Reading a nanobody's grip on ApaG, one swap at a time

ApaG is a small bacterial protein, annotated as a cobalt and magnesium efflux protein; this copy comes from the Flavobacteriales and may be one domain of a longer chain. The binder is a nanobody, a single antibody domain that usually meets its target through three loops, called CDR1, CDR2 and CDR3. Residues in both proteins are numbered straight along the chains shown here, not by an antibody scheme.

Target sequence: MTTALNSGIIISVDSRYEEKFSNPIAKLYLFSYGIRIENKNEGAIQLISRYWKITDSNTHEREVKGEGVIGEKPIIKPGESYTYRSSCDFTTDMGKMSGYYVMKNLESGLNFNVEIPEFSLIVPYKLN

Starting binder sequence: EVQLVESGGGLVQTGDSLRLSCAASGSGRTLIVMAWFRQAPGKQRELVARVVGLDDTKYADFAKVRFTISRDTAKQTVYLQMSSLRPEDTAVYYCAVQLRLWDYWGQGTQVTVSS

In silico complex, binder last:
């Protein structure tokens, strides 16, 4: 689990290897990851868009940009949290993800970026 | 390319039940994230329910009691069982899935609930 605080926003990440959906023989390694976003600001914020940089252990990189998360643009009130879970696939048994959210301060109307701390996605048998 | 076909919508009366289905094809593998959204006229699209993996579900507050999401992994199909329908549930219902970090959407199925 990886946690970071930026711009009054706490982001926590956990990841899970999805063994039943994976097929190592076919070089398909599927993971899910959970995100918790806690708003420590005094005003409400809205998640507008996401950017991901995904790197396999073979150094191949991918980028994803999209509106919202899992079809939502959640509004997070002061002191509240929002959680979601999504998925990522790799052709190798480990990789990493990093990125940022574009957030909107609903009182000022201004957008700001919140970095997502880099986290690793590693098949359990690779962990010592 | 992923293709999504929703079905099961229609005109019903207050108190009725409907079961929506969404069949996915073309993914080449089992989908992990599947969801239902709805959009009423003049309103923003909103989550109804999602499932991640076999049983990790989340429901919107309005759906928690009256709606149930389920899936058939072998058929690559996600369902939305809707009960005790109300006129406020009138909307186009969309299926959504995520494959390789990209969202895919169906064309939607209309649900109309008359009083």
């Amino acid at each position: 689990m990886t946690t970071a605080l930026n711009s009054g926003i706490i982001i926590s990440v956990d990841s899970r290897y999805e063994e039943k959906f994976s097929n190592p023989i076919a070089k398909l390694y599927l993971f899910s990851y959970g995100i918790r976003i806690e708003n420590k600001n005094e005003g409400a914020i809205q998640l507008i868009s996401r950017y991901w940089k995904i790197t396999d252990s073979n150094t191949h990189e991918r980028e994803v940009k999209g509106e919202g998360v899992i079809g939502e643009k959640p509004i997070i009130k002061p002191g509240e949290s929002y959680t979601y879970r999504s998925s990522c696939d790799f052709t190798t048994d480990m990789g990493k993800m990093s990125g940022y959210y574009v957030m909107k301060n609903l009182e000022s109307g201004l957008n700001f970026n919140v970095e997502i701390p880099e986290f690793s996605l590693i098949v359990p048998y690779k962990l010592n | 390319e992923v293709q999504l076909v929703e079905s099961g919508g229609g005109l019903v009366q207050t108190g009725d039940s409907l079961r929506l289905s969404c069949a996915a094809s073309g993914s080449g593998r089992t989908l992990i994230v599947m969801a239902w959204f709805r959009q009423a006229p003049g309103k923003q699209r909103e989550l109804v329910a999602r499932v991640v993996g076999l049983d990790d579900t989340k429901y919107a507050d309005f759906a928690k009691v009256r709606f149930t999401i389920s899936r058939d992994t072998a058929k690559q199909t996600v369902y939305l069982q809707m009960s005790s329908l109300r006129p406020e549930d009138t909307a186009v219902y969309y299926c959504a899935v995520q494959l390789r970090l990209w969202d895919y959407w169906g064309q939607g199925t209309q649900v109309t609930v008359s009083s």

The site is mostly a strand surface on ApaG. It mixes greasy residues (Leu30, Ile54, Val64, Ile70), a run of serines (Ser86, Ser87), and charges of both signs, including Lys20, Arg85, Glu72 and Asp89. Phe21 sits at one edge. For the starting binder, the model doesn't settle on a clear way of docking here.

Every structure and every outcome below is computed, not measured: a structure prediction model scored each interface, and the effect on binding is inferred from that. In each round, swaps are made on the parent sequence, meaning the best design so far.

1. Problem: Gln98 to Glu, in CDR3. With no reliable docking for the starting binder, Gln98's contacts can't be described. Would the Glu98 variant hurt the binder's grip on the target?
Solution: No, it is predicted to improve it, by a large margin, and it becomes the parent. The side chain of Glu98 now hydrogen-bonds to the target's Ser87, at both its side chain and its backbone. Glutamine is polar too, so the added negative charge is probably what helps.

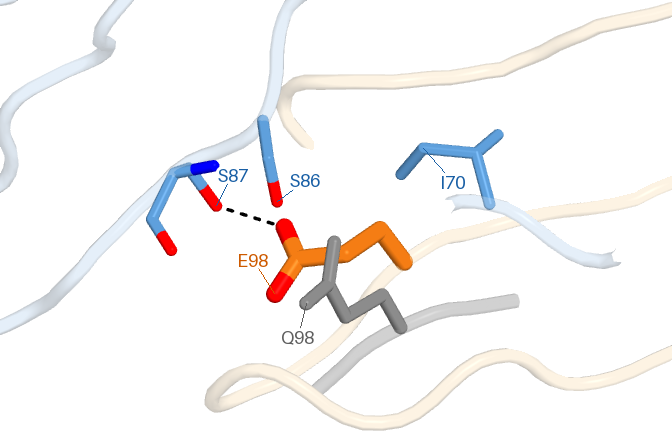
Close-up of Gln98 to Glu, with the old side chain in gray, the new one in orange and the target's Ile70, Ser86 and Ser87 in blue. In every panel, a dashed line is a polar contact in that particular model; the description keeps to bonds found in a majority of the models.

2. Problem: Val33 to Pro in CDR1, with Leu101 to Tyr in CDR3. Val33 rests against the target's Ser86. Leu101 nestles among Tyr33, Ile54 and Val64, while its backbone hydrogen-bonds to Arg50. How would the two swaps change the interaction with the target?
Solution: They are predicted to weaken it greatly, so the parent stays. The model no longer finds a dependable docking, which leaves no new contacts to read. Tyrosine is bulkier and more polar than leucine and may suit that greasy pocket poorly, but proline could equally be to blame.

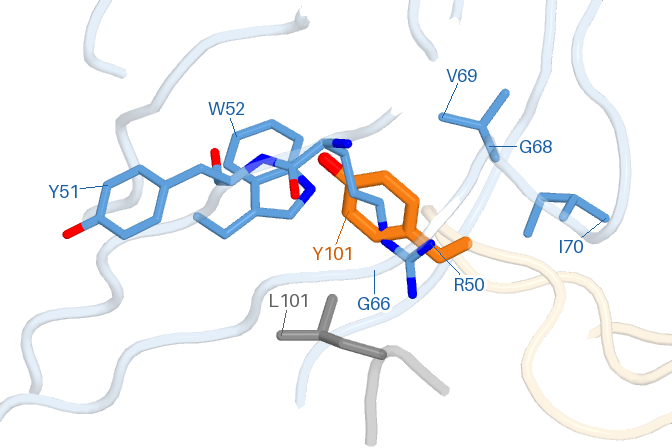
Close-up of Leu101 to Tyr, laid onto the earlier design's pose, near the target's Arg50, Trp52, Val69 and Ile70.

3. Problem: Thr30 to Ile in CDR1, with Glu98 to Leu in CDR3. Thr30 sits against the target's Phe21, and Glu98 holds Ser87 through its side-chain hydrogen bonds. Comment on whether this pair favours or disfavours binding to the target.
Solution: It disfavours binding, and strongly, according to the prediction; the parent is unchanged. Again the docking becomes uncertain. Leucine can't form side-chain hydrogen bonds, so losing the hold on Ser87 is a likely contributor, though the pair was never separated.

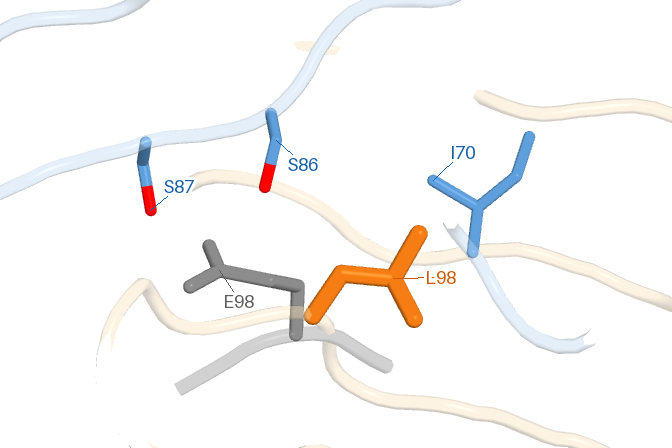
Close-up of Glu98 to Leu, with the target's Ile70, Ser86 and Ser87.

4. Problem: Ile32 to Arg in CDR1, with Arg50 to Gln in CDR2. Ile32 is in contact with the target's Glu18, Phe21, Leu30 and Ser87. Arg50 makes only light contact with Tyr84 and Arg85. My supervisor asked me to check this one: is the double variant a better binder than the parent sequence?
Solution: No, it's predicted to be a much poorer binder, and the parent carries on. No trustworthy docking survives. Putting a charge where isoleucine met Phe21 and Leu30 is a plausible cause, but the round can't clear the Arg50 swap.

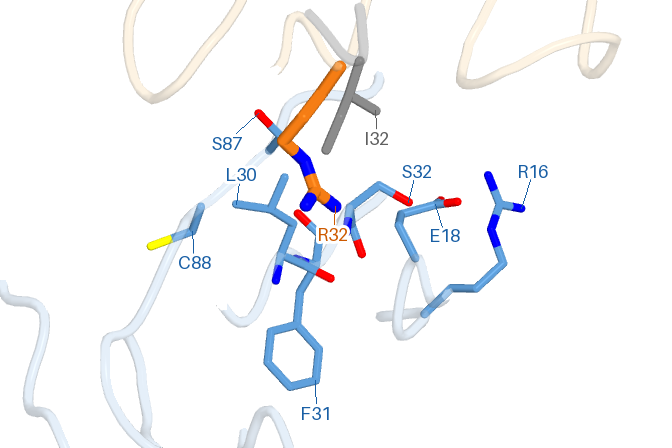
Close-up of Ile32 to Arg, laid onto the earlier design's pose, with the target's Glu18, Leu30, Phe31 and Ser87.

5. Problem: Arg29 to Lys in CDR1, with Leu101 to Val in CDR3. Arg29 forms a salt bridge with the target's Asp89 and lies against Leu28 and Leu30. Leu101 fills the space by Tyr33, Ile54 and Val64, with its backbone bonded to Arg50. Would these swaps be expected to raise or lower binding?
Solution: Lower it, most likely, so the parent stays. Lys29 finds no lasting contact, even though it keeps the positive charge. Val101 keeps the backbone bond, Ile54 and Val64, and meets Cys88, but loses Tyr33. Glu98 also comes to touch Ser86. Valine's smaller side chain may fill the pocket less well; the two effects can't be split.

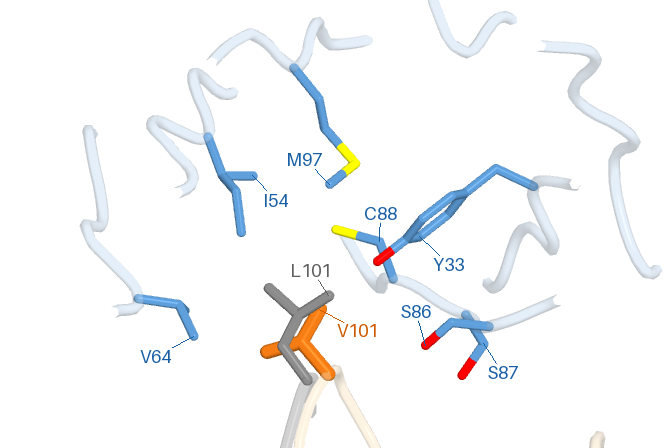
Close-up of Leu101 to Val, with the target's Tyr33, Ile54, Val64 and Cys88.

6. Problem: Leu31 to Tyr, in CDR1. Leu31 only grazes the target's Phe21. Would the Tyr31 variant hurt the binder's grip?
Solution: No, binding is predicted to hold about steady, and the parent is kept. Tyr31 grazes Phe21 just as lightly, while the binder's Arg50 picks up contact with Ile70. A residue this marginal to the interface probably has little to lose or gain.

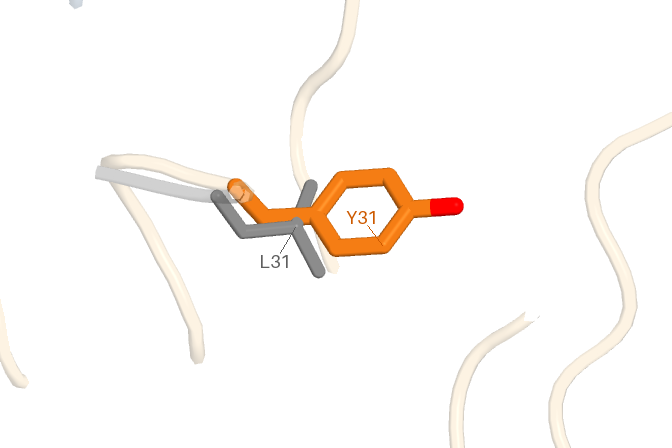
Close-up of Leu31 to Tyr, with no target residue near enough to be drawn.

7. Problem: Val52 to Asn in CDR2, with Asp103 to Glu in CDR3. Val52 sits against the target's Arg85, and Asp103 lightly meets Arg50, Ile70 and Gly71. How would the pair change the interaction with the target?
Solution: It is predicted to weaken it severely, and the parent is retained. The model loses its grip on the docking, so there are no new contacts to compare. Asp103 to Glu preserves the charge, which makes the polar Asn52 the easier suspect, but that is only a guess.

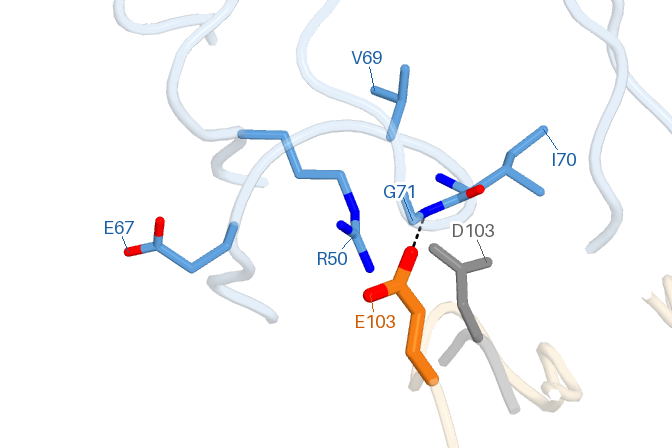
Close-up of Asp103 to Glu, with the target's Arg50, Glu67, Ile70 and Gly71.

8. Problem: Lys58 to Leu in CDR2, with Glu98 to Ser in CDR3. The Lys58 side chain hydrogen-bonds to the backbone of the target's Thr83, and Glu98 still holds Ser87. Comment on whether this favours or disfavours binding to the target.
Solution: The prediction is that it strongly disfavours binding; the parent stands. No clear docking remains. Leu58 can't make a side-chain hydrogen bond, and Ser98 is shorter and uncharged, so both polar anchors may have suffered. Their shares are unknown.

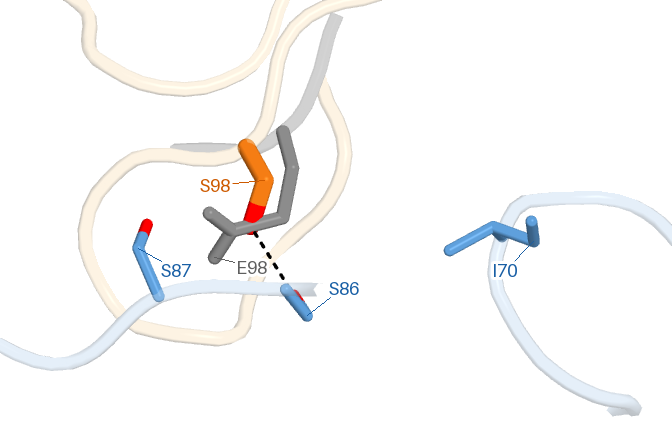
Close-up of Glu98 to Ser, with the target's Ile70, Ser86 and Ser87.

9. Problem: Leu54 to Lys, in CDR2. Leu54 presses on the target's Phe21. Another one for my supervisor: is the Lys54 version a better binder than the parent sequence?
Solution: No, it is predicted to be a poorer binder, and the parent remains. Lys54 ends up close to the target's Lys20. Two positive charges side by side should repel, which probably accounts for the drop.

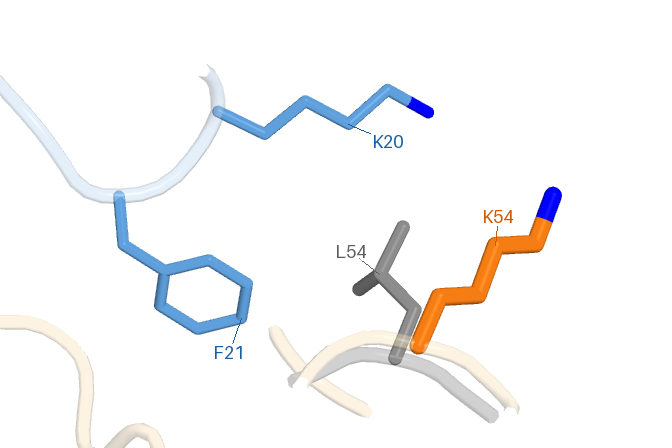
Close-up of Leu54 to Lys, with the target's Lys20 and Phe21.

10. Problem: Leu101 to Val with Trp102 to Tyr, neighbours in CDR3. Leu101 has its usual contacts with Tyr33, Ile54 and Val64 plus the backbone bond to Arg50; Trp102 lies against Val64. Relative to the parent, would binding be expected to rise or fall?
Solution: Fall, most likely, so the parent is unchanged. Val101 keeps only Val64, and Tyr102 has no lasting contact. The binder's Arg100 also drifts near the target's Arg62, a like charge. The smaller Val101 may again fill its pocket poorly, but the pair shares the blame.

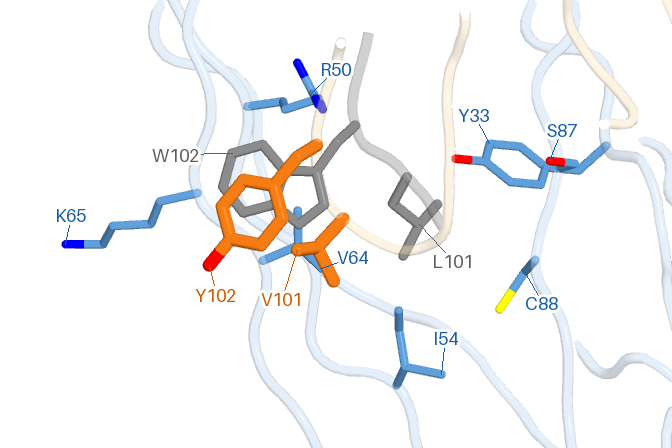
Close-up of Leu101 to Val and Trp102 to Tyr, with the target's Tyr33, Ile54, Val64 and Cys88.

11. Problem: Asp56 to Ser in CDR2, with Trp102 to Tyr in CDR3. Asp56 forms a salt bridge with the target's Arg16, and Trp102 lies on Val64. Would this variant hurt the binder's grip on the target?
Solution: No, it is predicted to improve it greatly, and it becomes the new parent. Ser56 merely brushes Arg16 and Arg85, while Tyr102 keeps Val64. The visible gain is elsewhere: the binder's Arg50 now touches Ile70, hydrogen-bonds to its backbone and forms a salt bridge with Glu72. That new charge pair may help, but the contacts don't show which swap brought it about.

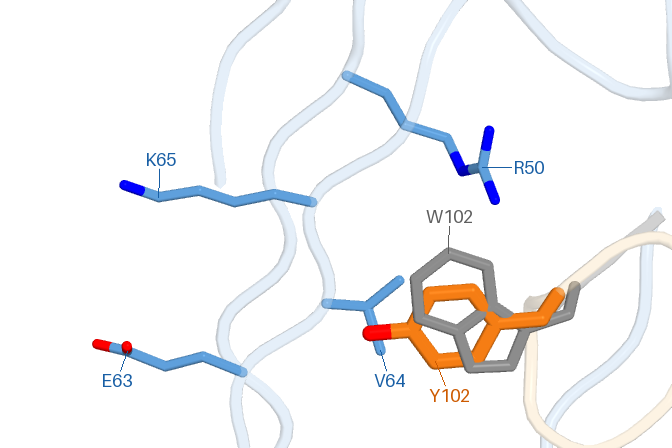
Close-up of Trp102 to Tyr, with the target's Arg50, Glu63, Val64 and Lys65.

12. Problem: Gly53 to Asn in CDR2, with Arg100 to Ser in CDR3. Gly53 skims the target's Phe21, and Arg100 forms a salt bridge with Asp89. How would these swaps change the interaction with the target?
Solution: They are predicted to weaken it by a wide margin; the parent holds. Asn53 gains a hydrogen bond to Glu18 and touches Phe21, and Ser100 hydrogen-bonds to Asp89. Leu101 reaches Cys88, but Leu54 loses Lys20. Giving up the Arg100 charge pair may cost something, yet these contacts don't explain so large a fall.

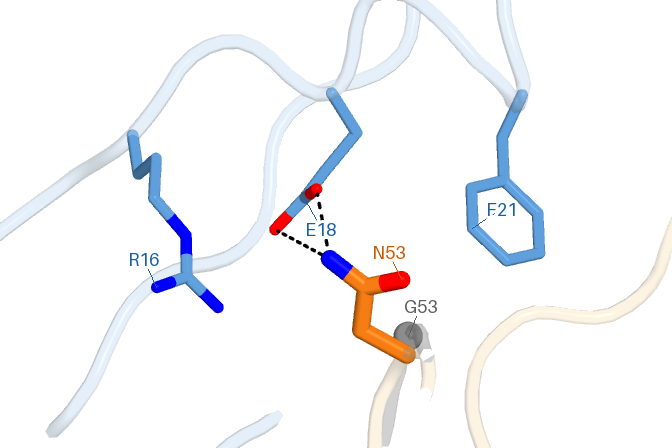
Close-up of Gly53 to Asn, with the target's Arg16, Glu18 and Phe21.

13. Problem: Arg50 to Leu, in CDR2. Arg50 bridges to the target's Glu72, hydrogen-bonds to the backbone of Ile70 and rests on Ile70. Comment on whether this swap favours or disfavours binding to the target.
Solution: It is predicted to disfavour binding, and the parent is kept. Leu50 just brushes Ile70, and the binder's Phe37 loses Glu72, although Leu101 gains Cys88. Leucine has no charge to offer Glu72, the likeliest reason for the loss.

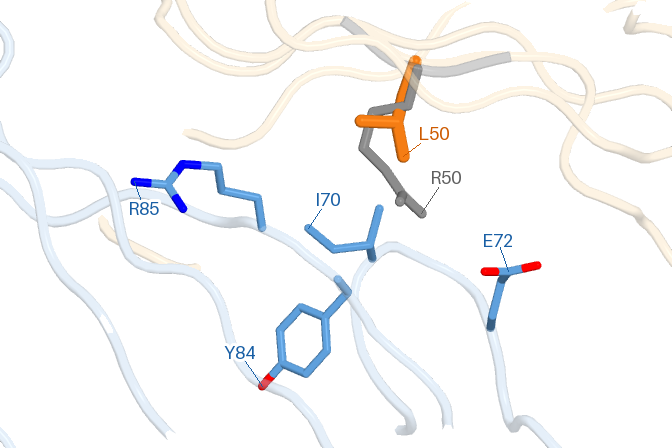
Close-up of Arg50 to Leu, with the target's Ile70, Glu72, Tyr84 and Arg85.

14. Problem: Leu101 to Met with Asp103 to Leu, both in CDR3. Leu101 touches the target's Tyr33, Ile54, Val64 and Met97, with its backbone bonded to Arg50. Asp103 sits on Ile70 and its side chain hydrogen-bonds to the backbone of Gly71. My supervisor wants to know: is this a better binder than the parent sequence?
Solution: Yes, it's predicted to be the better binder, and it becomes the parent. Met101 keeps the backbone bond and meets Tyr33, Trp52, Ile54, Val64 and Cys88. Leu103 stays on Ile70. There are costs: Phe37 loses Glu72, Arg50 its bond to Ile70's backbone, and Arg100 its salt bridge with Asp89. Longer, greasy Met101 probably helps fill the pocket, but Leu103 may share the credit.

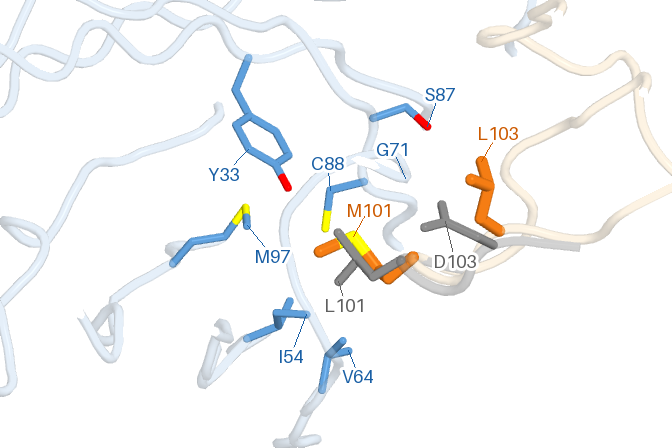
Close-up of Leu101 to Met and Asp103 to Leu, with the target's Tyr33, Ile54, Val64 and Gly71.

15. Problem: Leu54 to Glu in CDR2, with Arg100 to Lys in CDR3. Leu54 covers the target's Lys20 and Phe21; Arg100 now only skims Asp89. Would binding be expected to rise or fall?
Solution: Neither; it is predicted to stay about the same, so the parent is retained. Glu54 keeps both neighbours and adds a salt bridge with Lys20, opposite charges meeting. Lys100 skims Asp89 as before. Why the extra bridge brings no gain isn't clear from the contacts.

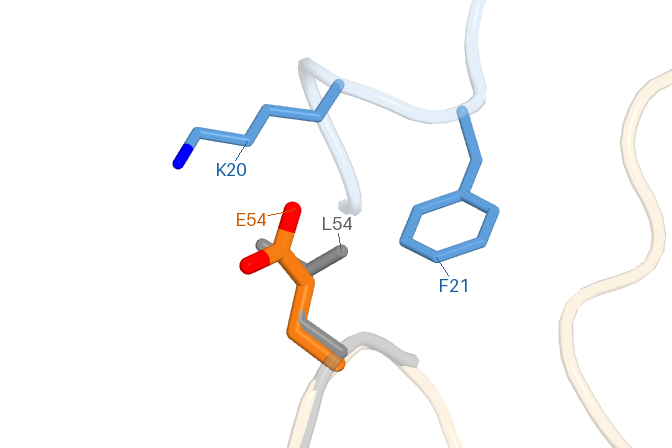
Close-up of Leu54 to Glu, with the target's Lys20 and Phe21.

16. Problem: Met101 to Leu with Tyr102 to Arg, in CDR3. Met101 touches the target's Tyr33, Trp52, Ile54, Val64 and Cys88, with its backbone on Arg50; Tyr102 lies on Val64. Would this variant hurt the binder's grip?
Solution: Yes, it is predicted to weaken binding heavily, and the parent stays. Leu101 keeps the backbone bond but loses Trp52 and Cys88, Arg102 has no lasting contact, and Val33 lets go of Ile70. A charged arginine is a poor match for greasy Val64, a likely but unisolated part of the loss.

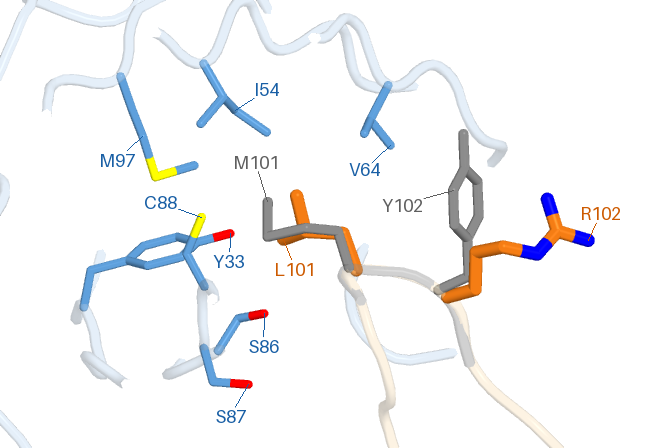
Close-up of Met101 to Leu and Tyr102 to Arg, with the target's Tyr33, Ile54, Val64 and Cys88.

17. Problem: Leu103 to Val, in CDR3. Leu103 rests on the target's Ile70. How would this swap change the interaction with the target?
Solution: It likely wouldn't; predicted binding is about level, and the parent is kept. Val103 still rests on Ile70, while the binder's Phe37 touches Glu72 and Trp105 touches Gly71. Both side chains are greasy, which probably explains why either will do.

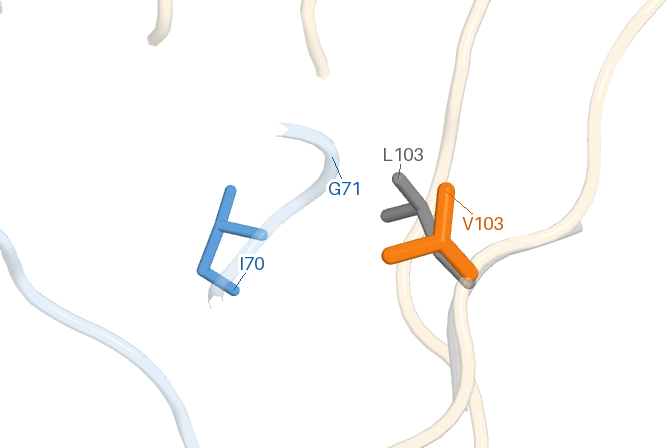
Close-up of Leu103 to Val, with the target's Ile70 and Gly71.

18. Problem: Arg29 to Ala in CDR1, with Tyr102 to Thr in CDR3. Arg29 bridges to the target's Asp89 and leans on Leu28; Tyr102 lies on Val64. Comment on whether this pair favours or disfavours binding to the target.
Solution: It is predicted to disfavour binding, and the parent is unchanged. Neither Ala29 nor Thr102 keeps a lasting contact. Alanine can't replace the charge that met Asp89, and threonine is much smaller than tyrosine, so both may contribute.

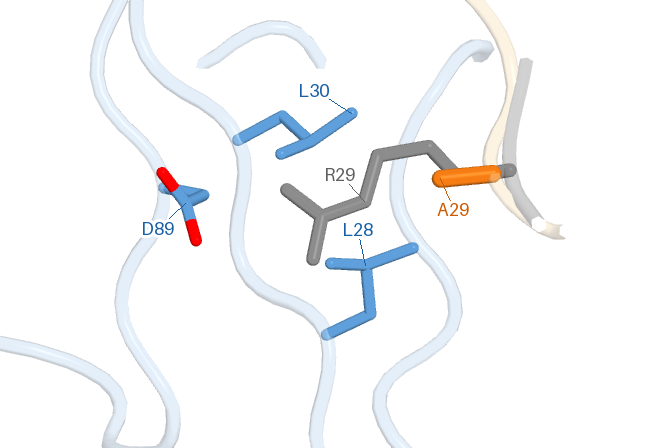
Close-up of Arg29 to Ala, with the target's Leu28, Leu30 and Asp89.

The best design overall is therefore the parent from round 14, which differs from the start by Asp56 to Ser, Gln98 to Glu, Leu101 to Met, Trp102 to Tyr and Asp103 to Leu. It is predicted to bind far better than the starting binder, with a clearly defined docking.

Final binder sequence: EVQLVESGGGLVQTGDSLRLSCAASGSGRTLIVMAWFRQAPGKQRELVARVVGLDSTKYADFAKVRFTISRDTAKQTVYLQMSSLRPEDTAVYYCAVELRMYLYWGQGTQVTVSS

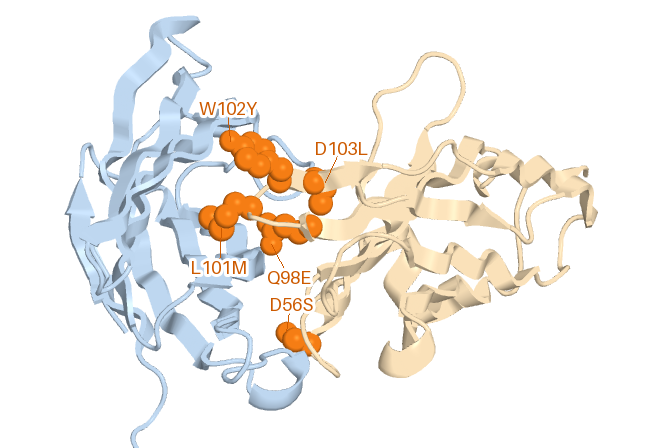
The whole final complex, with ApaG in pale blue, the binder in pale orange and the side chains that differ from the start as orange spheres.

What does this face of ApaG want from a binder? The predictions favor an acid at position 98, facing Ser86 and Ser87. The gain from Gln98 to Glu came alone; leucine and serine there fell only alongside other swaps. They also favor arginine at 50, near Ile70 and Glu72, since leucine did worse by itself.

Position 101 wants a greasy side chain that fills the pocket around Tyr33, Ile54 and Val64. Methionine is in the best design and leucine served earlier parents, while valine and tyrosine appeared only in losing pairs. At 102, by Val64, tyrosine works in the best design; arginine and threonine are doubtful. At 103, leucine and valine look interchangeable against Ile70.

Near Lys20 and Phe21, position 54 accepts leucine and apparently glutamate, but lysine should be avoided. In CDR1, a greasy residue at 32 and arginine at 29, facing Asp89, look worth keeping, though their replacements were never tested alone. Position 31 seems free to vary.

The broader lesson is to match greasy with greasy and charge with opposite charge, and to test paired swaps separately before trusting either one.